Antibody Fv changes against a DUF4115 domain-containing protein

The target is a DUF4115 domain-containing protein from Chromobacteriaceae.

Target sequence: MADAASGHIQLNAQQAAWISVIDATGKKLQYGTLEAGSSKELTGTPPFQLKIGNAAQVQLSFNGQPVALTDKIRGTTAKIELK

Starting antibody Fv, heavy chain (H:) and light chain (L:), each numbered sequentially: VH: EVQLQESGPSLVKPSQTLSLTCSVTGDSITSALWSWIRKFPGNKLEYMGYIIDDGNTYYHPSLKSRISITRDTSKNQYYLQLNSVTTEDTATYYCARGSFHYWGQGTSVTVSS VL: DIVLTQSPATLSVTPGDSVSLSCRASQSVQLWLHWYQQKSHESPRLLIKYANERLSGIPSRFSGSGSGTDFTLSINSVETEDFGMYFCQQVWILPYTFGGGTKLEIK

Co-folded model of the target and the binder:
């Protein structure tokens, strides 16, 4: 049995952003557009694979800690693994 | 090793357009978000806006009728244009990378008759 | 816009003193707050990101704490090179905003 701890992801979208969050079990915790001004909290099994559209307008926290996206933007999108 | 350097005029007359260049070395401007910030006399700092890889921008609401941020990826430079300046636009202007770890040295601009 | 209020405006100390600088936000910015040092004729230098993460190369006498609306920059045993201006910045909601600064000066 794998000794997997839960991970907690917070997303805040200042403008509409398409976001994909897939956890280690392959579960799509988020797959679609977050509306402008909305936030979402997700819990799953790390590692997580994230694809964040409109990344300059999205704030990401993992286990309560901010994660910078601004130096990871290609086009309008950031891709990041959280573990 | 990322370095940013501002360049442009130090004196601009009221009603003219302020134009500044940020030259970036040690990184491609397509790899991050790039910002303009200014510091007024009296130590007040103002975030002016950003540009990202695809040319999309954000502008401070108080400036958005007058500001333009553009880029030239072939020169690895991005630019600030501020139209219709007044003496209240007198400030030191900085460019900065999105994480704010890297700043240019700043360029002092005076708006005066 | 989120207003950041820094206090005190000026802090006069002798090298070797330990000090705390305050930044208070008009609404919660969670941990999305940075601290900068700026000396005369220099650009801002990022010291602490996200309330408590010291950047590489910043002396361990600098530390940050707080969350939400109340934040503190602490300097244990101030050294002569530490005198200058200190600013906080919130990076939670655009437009990002800065505090008015605290001047750390020699007594």

Every structure here, and every gain, loss or neutral result, is a computational estimate rather than a measurement.

1. The first mutant carries one change, L:Ile93Leu, in CDR-L3. In the parent, here the starting design, L:Ile93 only grazes the target's Gln14. The change is computed to be favorable, and it is carried forward. L:Leu93 now makes light contact with the target's Asn12 as well as Gln14. Leucine is the same size as isoleucine but branches differently, which may let it reach a little further; contacts this light explain only part of the gain.

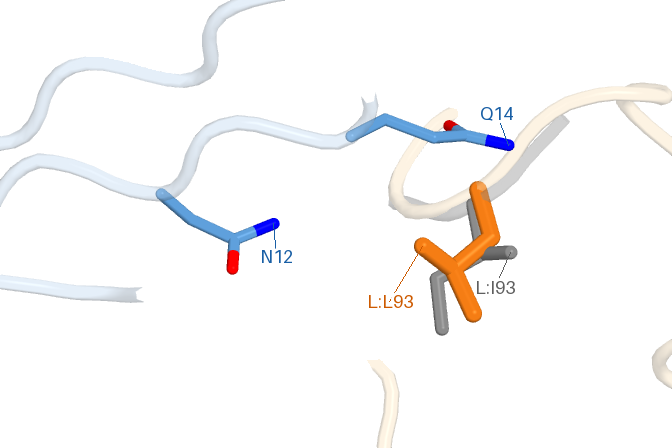
Close-up of L:Ile93Leu with the target's Asn12 and Gln14, the old side chain in gray, the new one in orange and the target's residues in blue. Each close-up shows one of several predicted models, with close polar atoms joined by dashes; the discussion ignores those that don't recur across predictions.

2. Next comes H:Ser31Glu, in CDR-H1. The parent's H:Ser31 uses its backbone to hydrogen-bond the target's Arg74. Predicted binding is essentially unchanged, so the parent stays as it was. H:Glu31 forms a salt bridge with Arg74 in place of that hydrogen bond. Opposite charges suit each other, but one contact seems to have been swapped for another, with no clear net benefit.

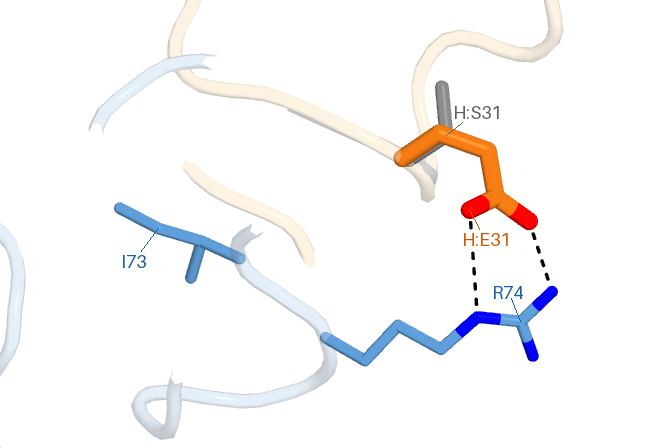
Close-up of H:Ser31Glu with the target's Ile73 and Arg74.

3. This mutant has four changes: H:Leu33Gln, L:Tyr50Arg, L:Val91Thr and L:Leu94Ile. In the parent, H:Leu33 sits against the target's Ala56, Thr70 and Ile73, and its backbone pairs with that of Thr70. L:Tyr50 rests on the target's Pro66, while the backbones of L:Val91 and L:Leu94 hydrogen-bond Gln59 and Gln14. The mutant scores far below the parent and is set aside. No dependable binding pose can be modelled, so there are no new contacts to read. Placing polar glutamine where leucine met a largely greasy patch may contribute, but four changes came together and none can be singled out.

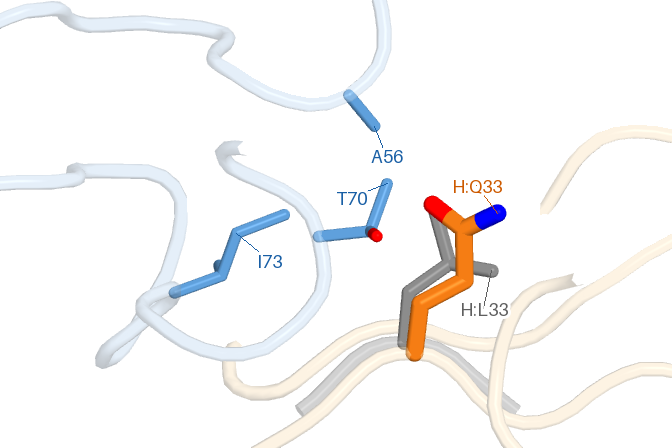
Close-up of H:Leu33Gln, laid onto the parent's pose, with the target's Ala56, Thr70 and Ile73.

4. Two changes now, one per chain: H:Ser99Asn in CDR-H3 and L:Tyr50Val in CDR-L2. The parent's H:Ser99 hydrogen-bonds through its backbone to the target's Thr70 and Asp71, and through its side chain to Asp71. L:Tyr50 lies on Pro66. Together the changes are predicted to be severely damaging, and the parent is kept. Again the modelled complex gives no trustworthy pose. Valine is much smaller than tyrosine and has no aromatic ring to lay on the proline, which could matter, though this pair alone cannot separate the two effects.

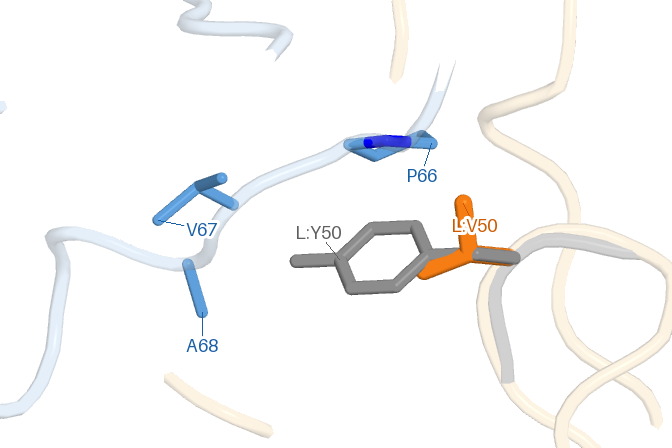
Close-up of L:Tyr50Val, laid onto the parent's pose, with the target's Pro66, Val67 and Ala68.

5. Here the changes are H:Ala32Gly in CDR-H1 and L:Val91Leu in CDR-L3. H:Ala32 touches the target's Asp71, and the backbone of L:Val91 hydrogen-bonds Gln59. The mutant scores above the parent, and both changes are carried forward. H:Gly32 now pairs backbone to backbone with the target's Ile73, L:Leu91 keeps the bond to Gln59, and H:Ser31 rests on Arg74. Against that, the backbone bonds from H:Gly98 to Thr70 and from H:Ser99 to Asp71 disappear. With contacts both won and lost, the model does not really explain the gain, or say which change earns it.

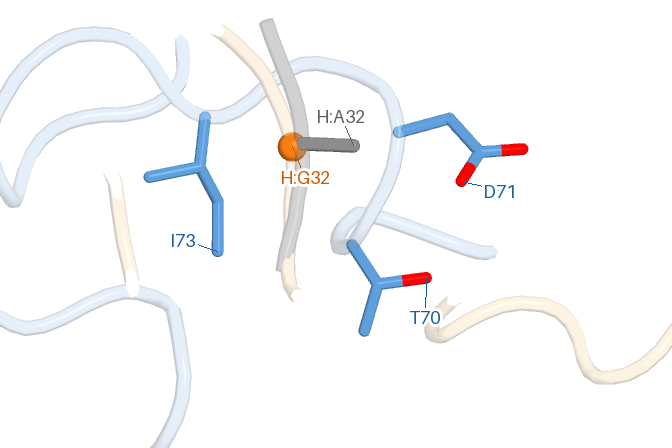
Close-up of H:Ala32Gly with the target's Thr70, Asp71 and Ile73.

6. Four heavy-chain changes arrive together: H:Thr30Lys, H:Ser31Glu, H:Ile52Leu and H:Asn56Thr. In the parent, H:Thr30 has no steady contact, H:Ser31 lies on the target's Arg74, H:Ile52 sits against Ile73 and Thr76, and H:Asn56 just meets Thr76. As a set they are expected to enhance affinity, and all four are carried forward. H:Leu52 now reaches Ala56 as well as Ile73 and Thr76. H:Lys30 still touches nothing steadily, and H:Glu31 and H:Thr56 keep their predecessors' contacts. The backbone bonds from H:Gly98 to Thr70 and H:Ser99 to Asp71 return, while H:Asp53 leaves Gly75. The wider greasy contact at position 52 is a plausible contributor, but the set does not isolate it.

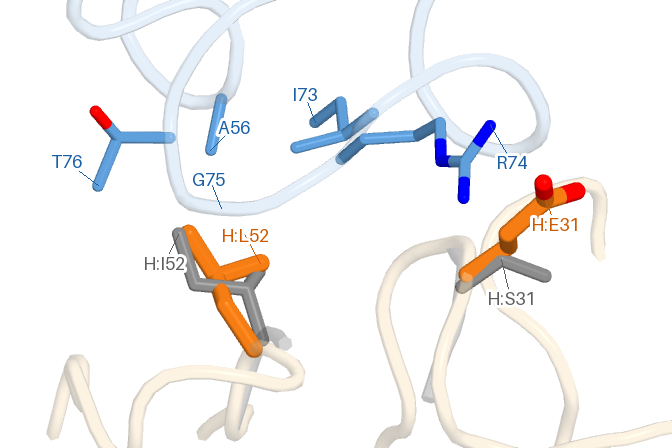
Close-up of H:Ile52Leu and H:Ser31Glu with the target's Ala56, Ile73, Arg74, Gly75 and Thr76.

7. A single change follows at that same CDR-H2 position: H:Leu52Asn. The parent's leucine covers the target's Ala56, Ile73 and Thr76. Predicted binding is greatly reduced, and the parent stays. H:Asn52 keeps only Thr76. Nearby, H:Asp53 gains contact with Arg74, including a side-chain hydrogen bond to its backbone, yet this does not make up the difference. The likely reason is that polar, shorter asparagine is a poor replacement for leucine beside alanine and isoleucine.

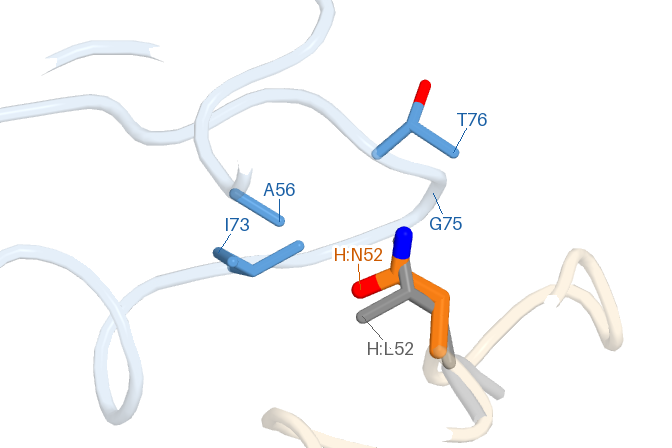
Close-up of H:Leu52Asn with the target's Ala56, Ile73, Gly75 and Thr76.

8. H:Ser99Asn comes back, this time alone. In the current parent, H:Ser99 hydrogen-bonds the target's Asp71 through both backbone and side chain. The change is predicted to be tolerated, with no real difference from the parent, which is retained. H:Asn99 still hydrogen-bonds Asp71 and also lies against it, though H:Arg97 loses some contact with Asp71 and H:Gly98 its backbone bond to Thr70. Both side chains are polar, which probably preserves the key interaction. This also shifts suspicion for mutant 4 towards L:Tyr50Val, with the caution that the parent was different then.

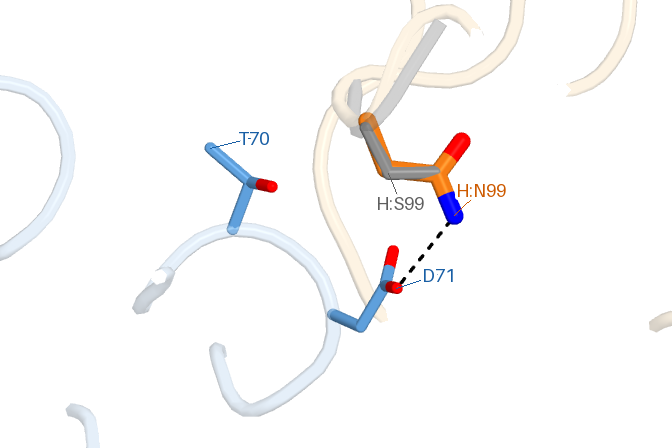
Close-up of H:Ser99Asn with the target's Thr70 and Asp71.

9. Now H:Glu31Ala, again alone. The parent's H:Glu31 lies along the target's Arg74. The mutant scores level with the parent, which remains in place. H:Ala31 still touches Arg74, while backbone bonds from H:Leu33 to Thr70 and H:Ser99 to Asp71 drop out of the model. A negative charge near Arg74 looks reasonable on paper, but it seems to add little here.

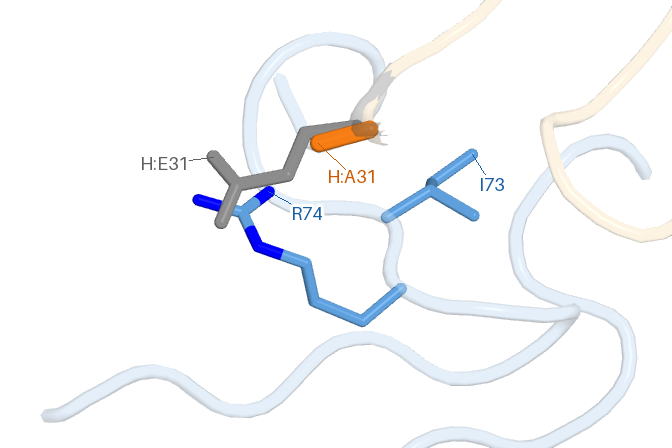
Close-up of H:Glu31Ala with the target's Ile73 and Arg74.

10. Two neighbors in CDR-L3 change: L:Leu93Ser and L:Leu94Gln. In the parent, L:Leu93 rests on the target's Gln14, and the backbone of L:Leu94 hydrogen-bonds the same residue. The pair is computed to be unfavorable, and the parent is kept. Both new residues make only slight contact with Gln14, and the backbone bond is gone. Losing leucine's bulk probably weakens this edge, though the two changes cannot be told apart.

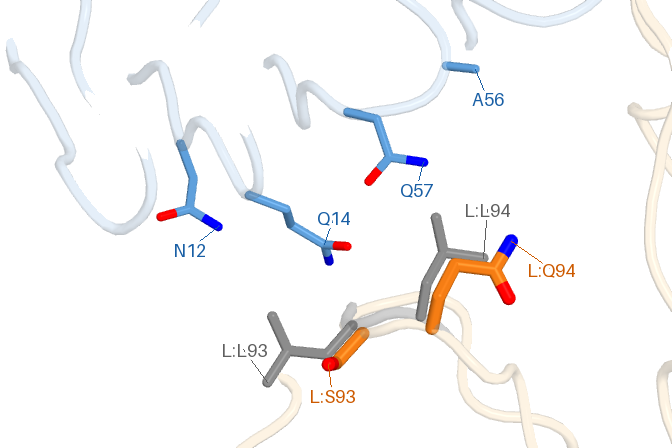
Close-up of L:Leu94Gln and L:Leu93Ser with the target's Asn12, Gln14, Ala56 and Gln57.

11. This mutant combines H:Glu31Ser, H:Asp54Ser, L:Trp32Tyr and L:Trp92Phe. In the parent, H:Glu31 meets the target's Arg74 and H:Asp54 meets Gly75. L:Trp32 covers Gln59, Leu60 and Pro66; L:Trp92 covers Asn12 and Gln59, with a backbone bond to Gln59. The combination is expected to reduce affinity by a wide margin, and the parent stands. L:Tyr32 gains side-chain hydrogen bonds to Ser61 and to the backbone of Leu60, but L:Phe92 keeps only its backbone bond. H:Ser31 contacts Ile73 and Arg74 faintly, and H:Ser54 stays on Gly75. Smaller rings covering less of the target may be to blame, but the four effects remain entangled.

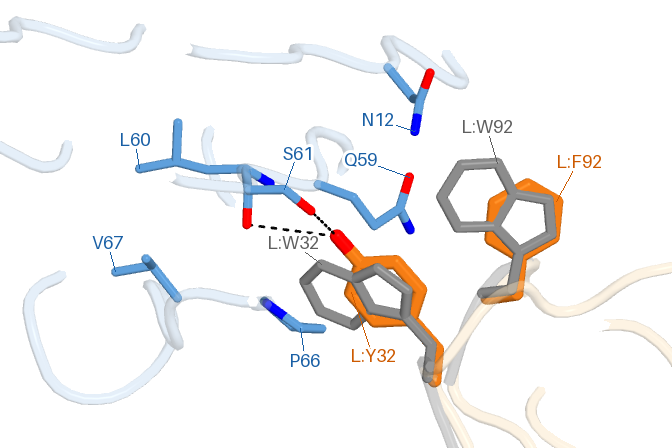
Close-up of L:Trp32Tyr and L:Trp92Phe with the target's Asn12, Gln59, Leu60, Ser61, Pro66 and Val67.

12. The changes are H:Gly32Asp and H:Gly98Pro. The parent's H:Gly32 pairs backbone to backbone with the target's Ile73, and the backbone of H:Gly98 bonds Thr70. Predicted binding is reduced, so neither change is kept. H:Asp32 actually gains a good deal: a salt bridge with Arg74, side-chain bonds to the backbones of Lys72 and Ile73, and contact with Asp71. H:Pro98 touches Thr70 and Asp71. But H:Arg97 loses its salt bridge with Asp71, and H:Ser99 its backbone bond there. That lost charge pairing is a likely cost, whichever change causes it.

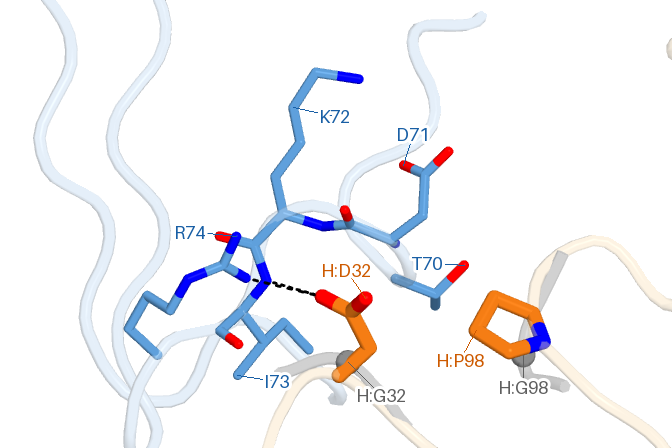
Close-up of H:Gly32Asp and H:Gly98Pro with the target's Thr70, Asp71, Lys72, Ile73 and Arg74.

13. H:Thr56His is paired with H:Gly98Gln. In the parent, H:Thr56 has slight contact with the target's Thr76, and H:Gly98 makes its backbone bond to Thr70. The mutant falls far below the parent, which is retained. H:His56 and H:Gln98 lie against Thr76 and Thr70, and L:Trp92 adds a backbone bond to Gln14. Meanwhile H:Leu33 and H:Ser99 lose backbone bonds to Thr70 and Asp71, and H:Arg97 loses contact with Asp71. Glutamine's bulk in place of glycine may disturb the tight CDR-H3 contact, but the histidine cannot be excluded.

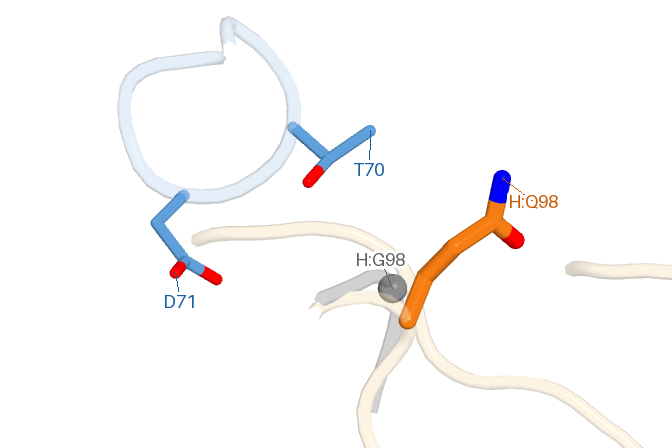
Close-up of H:Gly98Gln with the target's Thr70 and Asp71.

14. Both chains have a tyrosine at position 50, and both change: H:Tyr50Trp and L:Tyr50Met. H:Tyr50 sits on the target's Ala56 and hydrogen-bonds Gln57; L:Tyr50 sits on Pro66. Together they are predicted to be highly damaging, and the parent is unchanged. The model settles on no reliable pose. Tryptophan stays aromatic but is larger and lacks tyrosine's hydroxyl, a possible problem beside Gln57; the methionine may be equally responsible.

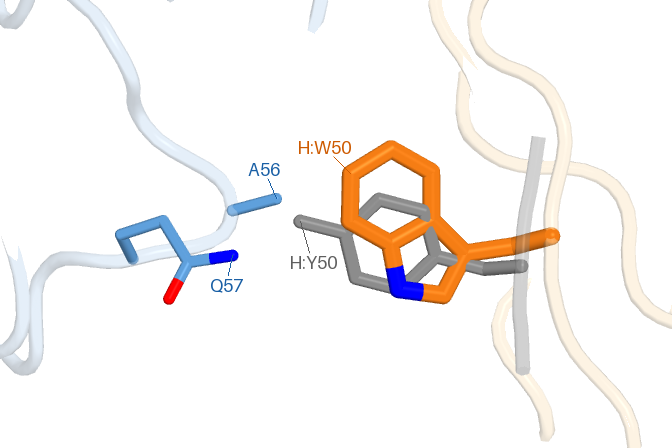
Close-up of H:Tyr50Trp with the target's Ala56 and Gln57.

15. The changes here are H:Tyr50Ser, H:Asp54Thr, L:Trp32Ser and L:Tyr50Met. They replace the H:Tyr50 contacts with the target's Ala56 and Gln57, H:Asp54 on Gly75, L:Trp32 on Gln59, Leu60 and Pro66, and L:Tyr50 on Pro66. The mutant scores far below the parent, which is kept. No convincing pose emerges. Three aromatic rings vanish at once, so a large loss of contact area is the natural inference, without a verdict on any one of them.

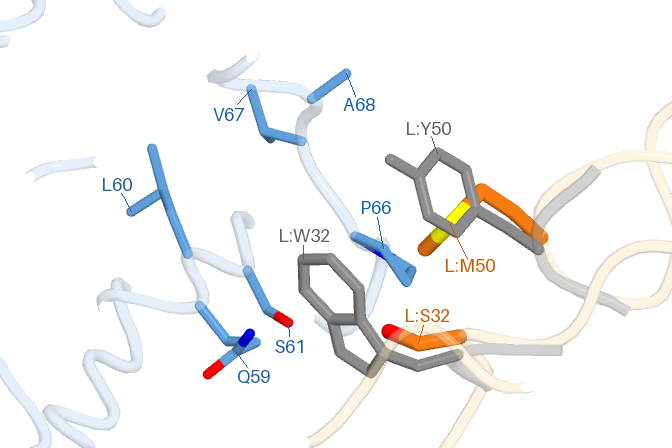
Close-up of L:Trp32Ser and L:Tyr50Met, laid onto the parent's pose, with the target's Gln59, Leu60, Ser61, Pro66, Val67 and Ala68.

The best design overall is therefore mutant 6, which carries L:Ile93Leu, H:Ala32Gly, L:Val91Leu, H:Thr30Lys, H:Ser31Glu, H:Ile52Leu and H:Asn56Thr, and is predicted to bind far better than the starting design.

Final design: VH: EVQLQESGPSLVKPSQTLSLTCSVTGDSIKEGLWSWIRKFPGNKLEYMGYILDDGTTYYHPSLKSRISITRDTSKNQYYLQLNSVTTEDTATYYCARGSFHYWGQGTSVTVSS VL: DIVLTQSPATLSVTPGDSVSLSCRASQSVQLWLHWYQQKSHESPRLLIKYANERLSGIPSRFSGSGSGTDFTLSINSVETEDFGMYFCQQLWLLPYTFGGGTKLEIK

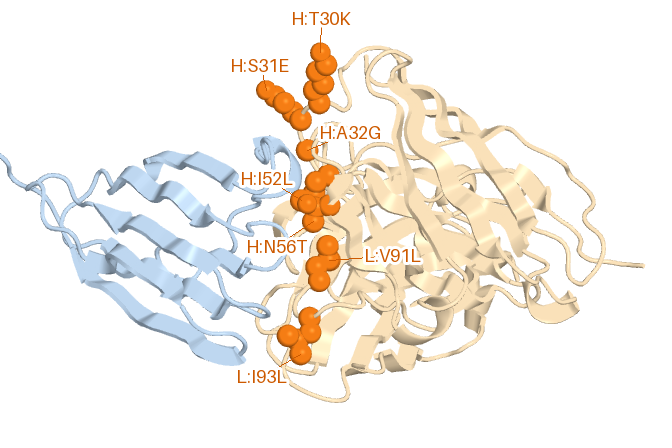
The whole final complex, with the target in pale blue, the binder in pale orange and the side chains that differ from the start as orange spheres.

So what does this target want from a binder? The clearest lesson is at H:52, where the predictions favor a large aliphatic residue against the target's Ala56, Ile73 and Thr76, and asparagine alone is costly. At L:93, leucine is favored over isoleucine beside Gln14. H:31 is forgiving: serine, glutamate and alanine come out about level. H:99 accepts serine or asparagine, both able to hydrogen-bond Asp71.

Other advice is less certain, because the changes came in company. The predictions favor keeping tyrosine at H:50 and L:50, tryptophan at L:32 and L:92, and leucine at H:33; every mutant that replaces any of these does much worse. Glycine looks best at H:98, since proline and glutamine both appear in losing pairs. H:Arg97 was never varied, but its salt bridge with Asp71 looks worth protecting. Above all, avoid trading greasy or aromatic contact for small or polar side chains, and do not assume that an added hydrogen bond or salt bridge will pay for contacts lost elsewhere.